# Substitutions in a minibinder against a Xanthomonadaceae DUF4426 domain-containing protein

Target sequence: MEEATVRSGDVSIRASVVPTASLNPVVASRYGIQSGPGVVLLLVGVRQGEGMQETALPARITATATDLRGTRTRIELREIRTGELVDYAGTVRVTPPETLRFELEAEHAAGAPSGLSFSRDLYP

Starting binder sequence: SEERRREIRRAIRKLRRAEKILEELIRDYKEDKELVEKLKELYRYVERVRKVVSLIPRAMLANVRYRVFLFFAMPKVSADVVERLDKIEEILDE

In silico complex, binder last:
Amino acid sequence: MEEATVRSGDVSIRASVVPTASLNPVVASRYGIQSGPGVVLLLVGVRQGEGMQETALPARITATATDLRGTRTRIELREIRTGELVDYAGTVRVTPPETLRFELEAEHAAGAPSGLSFSRDLYP
Amino acid sequence: SEERRREIRRAIRKLRRAEKILEELIRDYKEDKELVEKLKELYRYVERVRKVVSLIPRAMLANVRYRVFLFFAMPKVSADVVERLDKIEEILDE
Repeated sequence: MEEATVRSGDVSIRASVVPTASLNPVVASRYGIQSGPGVVLLLVGVRQGEGMQETALPARITATATDLRGTRTRIELREIRTGELVDYAGTVRVTPPETLRFELEAEHAAGAPSGLSFSRDLYP
Repeated sequence: SEERRREIRRAIRKLRRAEKILEELIRDYKEDKELVEKLKELYRYVERVRKVVSLIPRAMLANVRYRVFLFFAMPKVSADVVERLDKIEEILDE
């Protein structure tokens, strides 16, 4: 799993994209993820601070995925709390092979909104 | 304070137990170069956290838990590796 990241001042966003078919059942159960053919998990976290002392920063996140034809899909993200961790998880269905361009914007109390854009290739 | 010192000592003990599990995993899977490289990366992170955990132990343990979660999401991670890493998450939640 490759993690996309961006830092703006004291805030960072990280995002991971995982085909649900490859998820371990323990992970899927923990996050309430419904697996299926072509279903892809987007997991997003926002952190404040640096290094090993960073802390979870709650955020309102908007997420879209754009395929190679230019079709945009909004990804609904659900907040998941595990102790001190706060993450956001959602799914989108694709028909591999496909390339999705993800665009994320996080609104949080630590300052101006933070943004992250990245692409992922999805293979059968 | 006494309570803070106890919390820090508990966190250090948890991290040492996690390191032991990782050491065993690295030894047991030594022929799988890609897995071992990632396990060593996680081991080094846990070790660094243990050395500086005196500041904000709950958040720092949560960051370790997150790094273990990333392992679960790796393709091709065997059930044995997942079970042993899940033990680390149990330790961190004690």

The 94-residue helical binder meets the DUF4426 protein mainly through helix 3, which lies across a largely nonpolar target surface that includes Val18, Val27, Tyr31, Leu43 and Leu85. On one side, helix 2 and the following loop face target Met52 and Gln53. On the other, helix 4 approaches target Asn24 and Arg30. All structures and binding effects described here are computed, not measured. Substitutions always refer to the binder, and each mutant is made from and compared with the best design so far.

## 1. Phe72→Lys

Binder Phe72, in helix 3, rests against target Val27. Lysine here is predicted to be advantageous and is carried forward. It gives up the Val27 contact and sits near the like charge of target Arg30, so its own contacts do not explain the gain. Changes elsewhere may contribute: binder Tyr66 switches its hydrogen bond from target Glu3 to Asp87, and binder Ala59 reaches target Gln53.

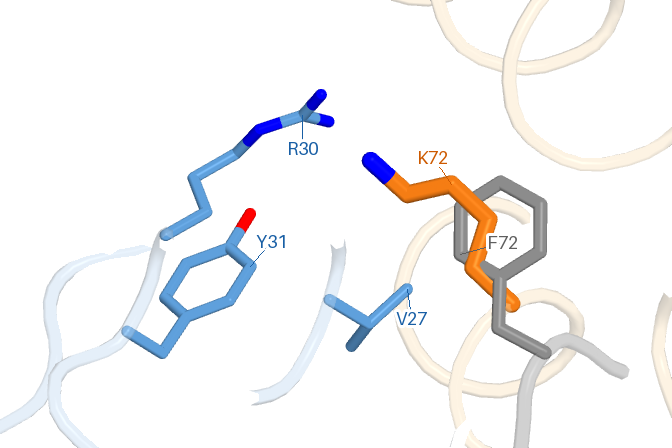
Phe72→Lys beside target Val27, Arg30 and Tyr31, with the old side chain gray, the new one orange and target residues blue. Each close-up shows one of several predicted models, with close polar atoms joined by dashes; the text follows the consensus of the predictions, so the two can differ.

## 2. Leu55→Tyr and Val77→Ala

Both binder residues lie in loops, Leu55 grazing target Gln53 and Val77 grazing target Asn24. The mutant is strongly disfavored by the calculation and is dropped. No reliable bound arrangement emerges, so contacts cannot explain the loss, and either substitution could be responsible.

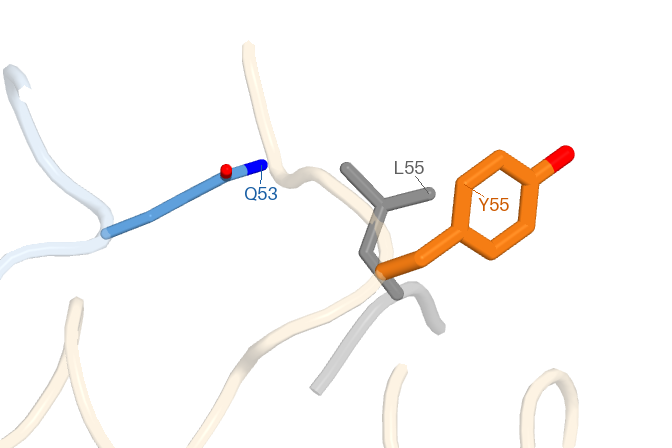
Leu55→Tyr with target Gln53.

## 3. Ala62→Lys

In helix 3, binder Ala62 makes only light contact with target Glu84 and Leu85. The predicted effect is strongly negative, and alanine stays. Although lysine might seem a good partner for the glutamate, the model cannot place this binder with confidence, and the cause remains unclear.

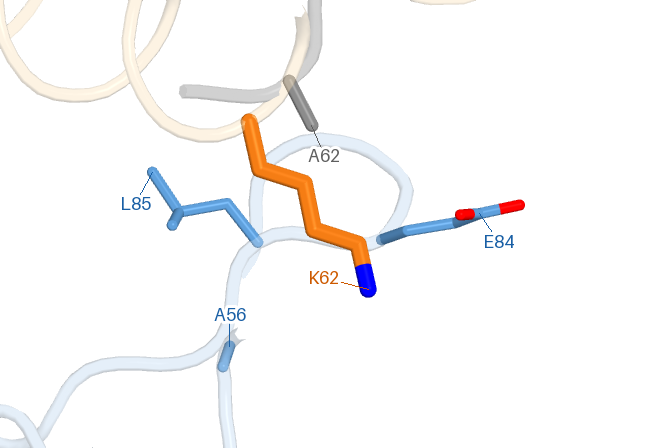
Ala62→Lys with target Ala56, Glu84 and Leu85.

## 4. Pro75→Asn

Binder Pro75, in the loop after helix 3, brushes target Ser22. The mutant is far more likely to bind, by the model, and becomes the best design so far. The backbones of binder Asn75 and Ala73 now hydrogen-bond to target Asn24, and binder Met74 settles against target Val18 and Leu23. In exchange, binder Lys76 loses a backbone bond to target Ser22, and binder Val82 leaves target Asn24 and Val27. Proline lacks an amide hydrogen and restricts the backbone, so its removal probably lets the loop fit around target Asn24.

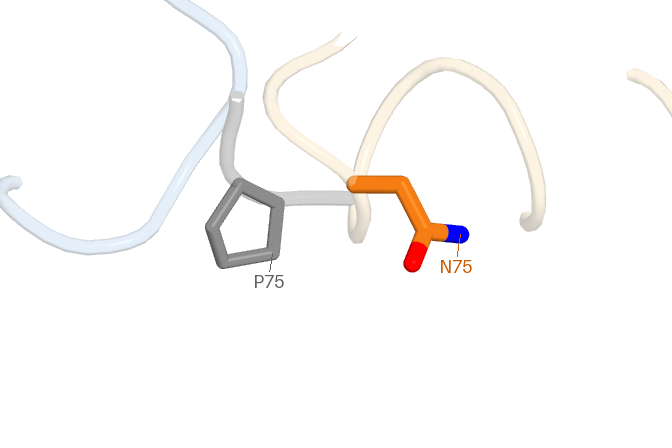
Pro75→Asn, with the old binder superimposed on the new pose and no target residue near enough to draw.

## 5. Arg65→Ile and Asp86→Leu

Binder Arg65, in helix 3, lies against target Thr82 and Gly83, while binder Asp86, in helix 4, forms a salt bridge with target Arg30. The pair is predicted to be highly damaging and is not kept. Ile65 retains only the Thr82 contact, Leu86 touches the arginine without balancing its charge, and the binder shifts on the target. Either substitution, or the accompanying shift, could account for the loss.

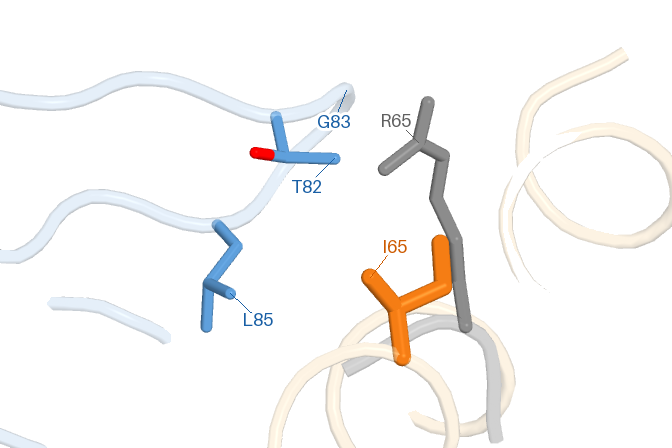
Arg65→Ile with target Thr82, Gly83 and Leu85.

## 6. Asp86→Trp

Here binder Asp86, the salt-bridge partner of target Arg30, is replaced alone. The calculation strongly disfavors tryptophan, so aspartate remains. Trp86 lies against target Val26 and Arg30. The likely problem is the exchange of a charge partner for a bulky, mostly nonpolar ring beside an arginine that needs water or polar neighbors.

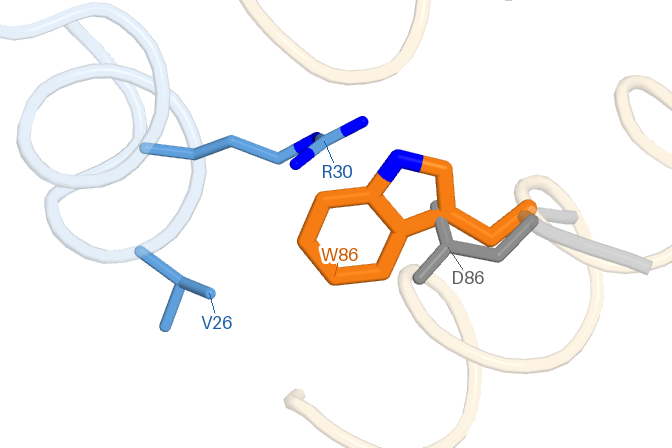
Asp86→Trp with target Val26 and Arg30.

## 7. Met60→Ile

Binder Met60, early in helix 3, contacts target Met52 and Gln53. Isoleucine is predicted to be deleterious, and methionine is retained. Ile60 reaches target Met52 but no longer Gln53, although that difference alone does not establish the cause.

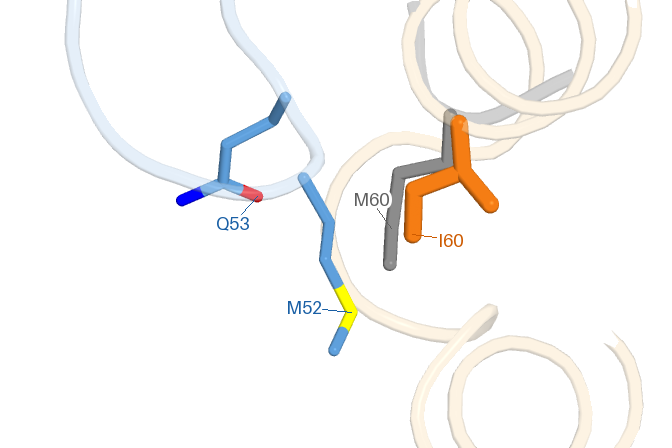
Met60→Ile with target Met52 and Gln53.

## 8. Val52→Glu and Ala73→Leu

Binder Val52, in helix 2, only skims target Met52. Binder Ala73, late in helix 3, touches target Val27 and shares a backbone hydrogen bond with target Asn24. The predicted effect is positive, and both substitutions are carried forward.

Leu73 keeps the backbone bond and nestles among target Leu23, Val27, Ala28 and Ile33, while binder Glu52 lies against target Met52. Binder Lys72 and Val82 also gain contact with target Val27. Better filling of a hydrophobic pocket by leucine is a plausible reason, but this mutant does not separate the two contributions.

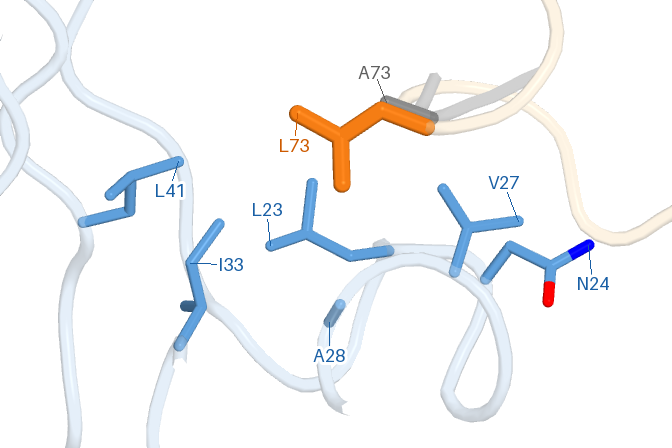
Ala73→Leu with target Leu23, Asn24, Val27, Ala28, Ile33 and Leu41.

## 9. Met74→Phe

At the end of helix 3, binder Met74 sits against target Met1 and Val18. Phenylalanine is predicted to be neutral and is not adopted. The ring keeps both contacts and adds target Leu23, suggesting that either hydrophobic side chain covers this patch adequately.

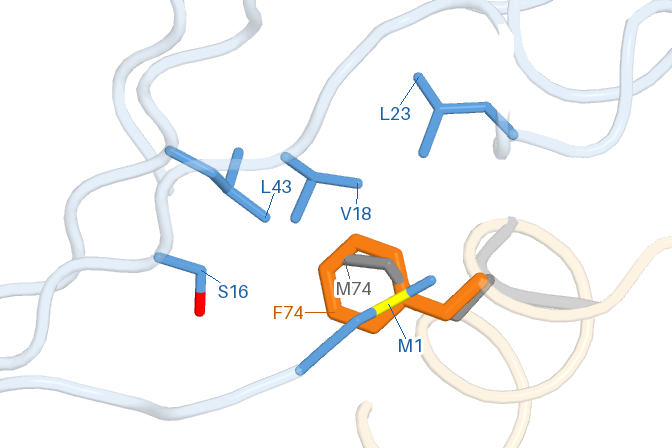
Met74→Phe with target Met1, Ser16, Val18, Leu23 and Leu43.

## 10. Ile56→Asn

Binder Ile56, in the loop before helix 3, has marginal contact with target Gln53. Asparagine is predicted to be beneficial and joins the best design so far. Asn56 rests against the glutamine and hydrogen-bonds to it through the binder backbone. A polar residue may help the loop settle against this polar neighbor.

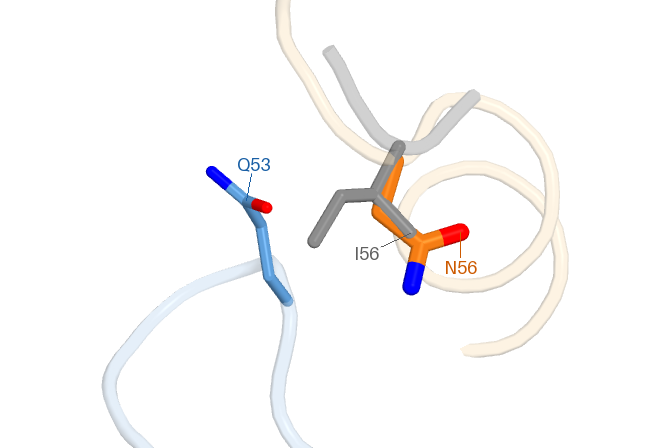
Ile56→Asn with target Gln53.

## 11. Val49→Phe

Binder Val49 is one of the helix 2 residues touching target Met52. The mutant is about as likely to bind, by the model, so valine stays. Phe49 contacts the same methionine, and binder Leu55 gains contact with target Gln53. There appears to be room for a ring but little to gain from it.

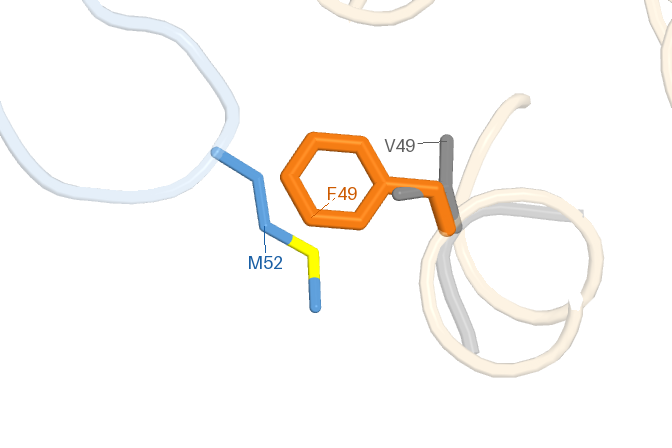
Val49→Phe with target Met52.

## 12. Val82→Leu and Asp86→Ala

In helix 4, binder Val82 touches target Val27, and binder Asp86 pairs with target Arg30. The two substitutions are predicted to be tolerated, without benefit, and neither is kept. Leu82 spreads across target Asn24, Val26 and Val27, whereas Ala86 has no persistent target contact. The salt bridge thus seems dispensable in this setting. Leucine may compensate for it, or small alanine may avoid a penalty that bulkier residues pay beside the arginine.

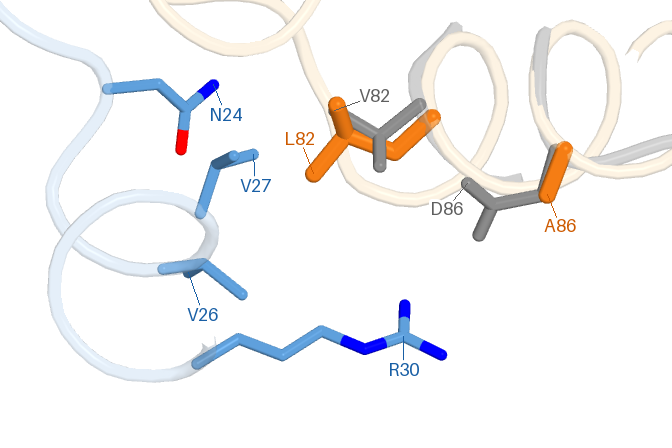
Val82→Leu and Asp86→Ala with target Asn24, Val26, Val27 and Arg30.

## 13. Arg48→Met

Binder Arg48, in helix 2, leans on target Met52. The calculation shows no clear preference, and arginine remains. Met48 keeps that contact, while binder Tyr45 reaches target Met52 and binder Phe69 reaches target Ile80. The contact at position 48 probably depends on the nonpolar part of the side chain more than on charge.

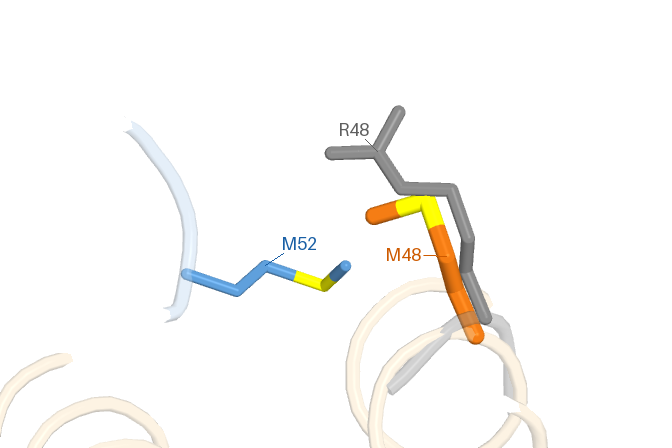
Arg48→Met with target Met52.

## 14. Met60→Phe

Binder Met60, which spans target Met52 and Gln53 from helix 3, is replaced with an aromatic residue. The predicted effect is negligible, leaving the best design so far unchanged. Phe60 touches both target residues and appears to do much the same job. Binder Tyr45 and Asn63 gain contact with target Met52 as binder Glu52 loses it.

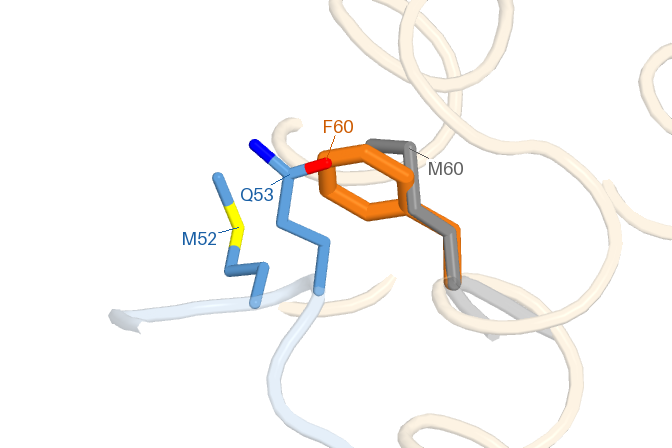
Met60→Phe with target Met52 and Gln53.

## 15. Met60→Thr

A small polar residue takes the place of binder Met60 against target Met52 and Gln53. Threonine is predicted to be neutral and is not carried forward. Like isoleucine, it is β-branched and touches only target Met52, so neither branching nor the lost Gln53 contact suffices to explain the isoleucine result. A new hydrogen bond from binder Arg65 to the backbone of target Thr82 may offset the reduced packing.

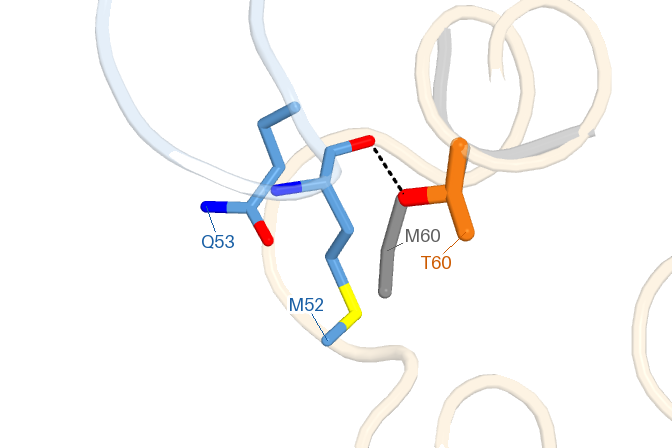
Met60→Thr with target Met52 and Gln53.

## 16. Leu73→Gln and Asn75→His

Binder Leu73 occupies the pocket of target Leu23, Val27, Ala28 and Ile33, and the backbone of binder Asn75, in the adjoining loop, bonds to target Asn24. By the model, this mutant is far less likely to bind, and it is discarded. Gln73 keeps its backbone bond to target Asn24 but touches only Val27 in the pocket, while His75 loses its hydrogen bond and merely grazes that asparagine. A polar amide probably suits the pocket poorly, although the loosened loop could also be responsible.

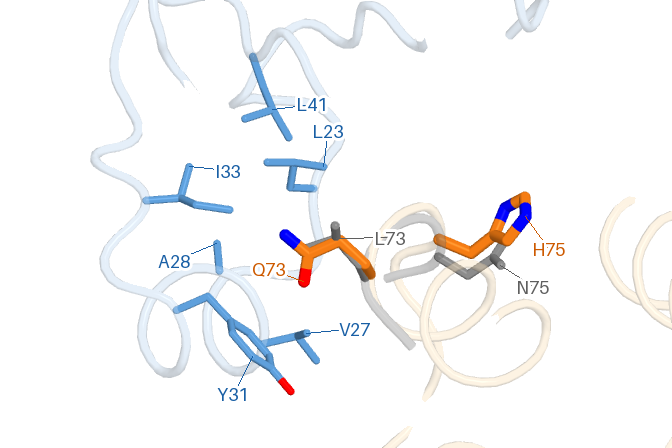
Leu73→Gln and Asn75→His with target Leu23, Val27, Ala28, Tyr31, Ile33 and Leu41.

## 17. Ala62→Gln

Binder Ala62, in helix 3, lies just within reach of target Glu84 and Leu85. Glutamine is predicted to be tolerated but no better, so alanine stays. Gln62 contacts target Glu84 and hydrogen-bonds to its backbone, a gain perhaps offset by binder Tyr66 leaving target Thr82. Since glutamine fits, size alone is unlikely to explain the lysine result.

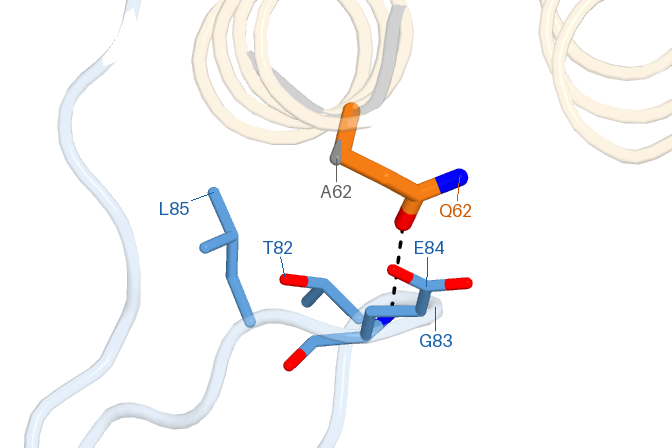
Ala62→Gln with target Thr82, Gly83, Glu84 and Leu85.

## 18. Leu70→Tyr

Binder Leu70, in helix 3, lightly touches target Leu43. Tyrosine is neither favored nor disfavored by the calculation, and leucine is retained. Tyr70 rests on target Leu43 and hydrogen-bonds to target Ser16. That bond may only repay the cost of taking the hydroxyl groups out of water.

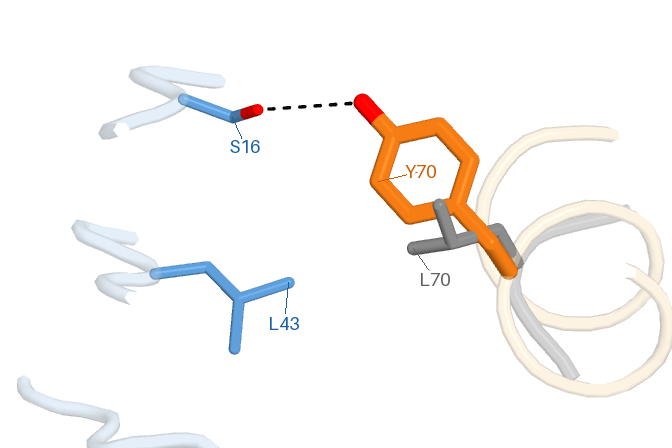
Leu70→Tyr with target Ser16 and Leu43.

## The final design and what the target wants

The best design overall is mutant 10, which carries Val52→Glu, Ile56→Asn, Phe72→Lys, Ala73→Leu and Pro75→Asn. It is predicted to be far more likely to bind than the starting design, and its interface is modelled with confidence.

Final binder sequence: SEERRREIRRAIRKLRRAEKILEELIRDYKEDKELVEKLKELYRYVERVRKEVSLNPRAMLANVRYRVFLFKLMNKVSADVVERLDKIEEILDE

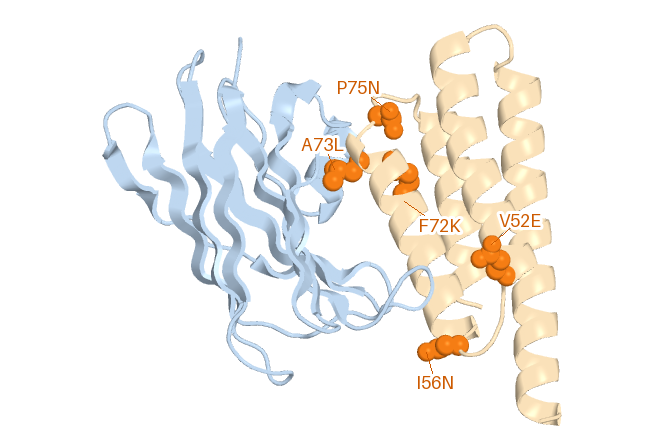
The whole final complex, with the target pale blue, the binder pale orange and side chains that differ from the start as orange spheres.

The predictions favor a binder with hydrophobic anchors at the end of helix 3 and backbone hydrogen bonds in the loops on either side. The preferred design places leucine at position 73 among target Leu23, Val27, Ala28 and Ile33, while methionine or phenylalanine at 74 covers target Met1 and Val18. Asparagine is strongly favored over proline at 75, by target Asn24, and favored over isoleucine at 56, by target Gln53. Lysine is preferred to phenylalanine at 72, for reasons the contacts leave open.

Binder Asn63, Tyr66 and Phe69 also carry the modelled interface, though none is varied here. Asn63 bonds to the backbone of target Met52 and Glu54, Tyr66 bonds to target Asp87, and Phe69 lies against target Tyr31 and Thr82. Alternatives at binder positions 48, 49 and 70 bring no predicted gain, and position 60 accepts methionine, phenylalanine or threonine. Opposite target Arg30, the predictions favor aspartate at 86, with alanine tolerated alongside binder Leu82.

The predictions argue against tryptophan at 86, lysine at 62 and isoleucine at 60. They also disfavor Leu55→Tyr with Val77→Ala, Arg65→Ile with Asp86→Leu, and Leu73→Gln with Asn75→His, each assessed only as a pair.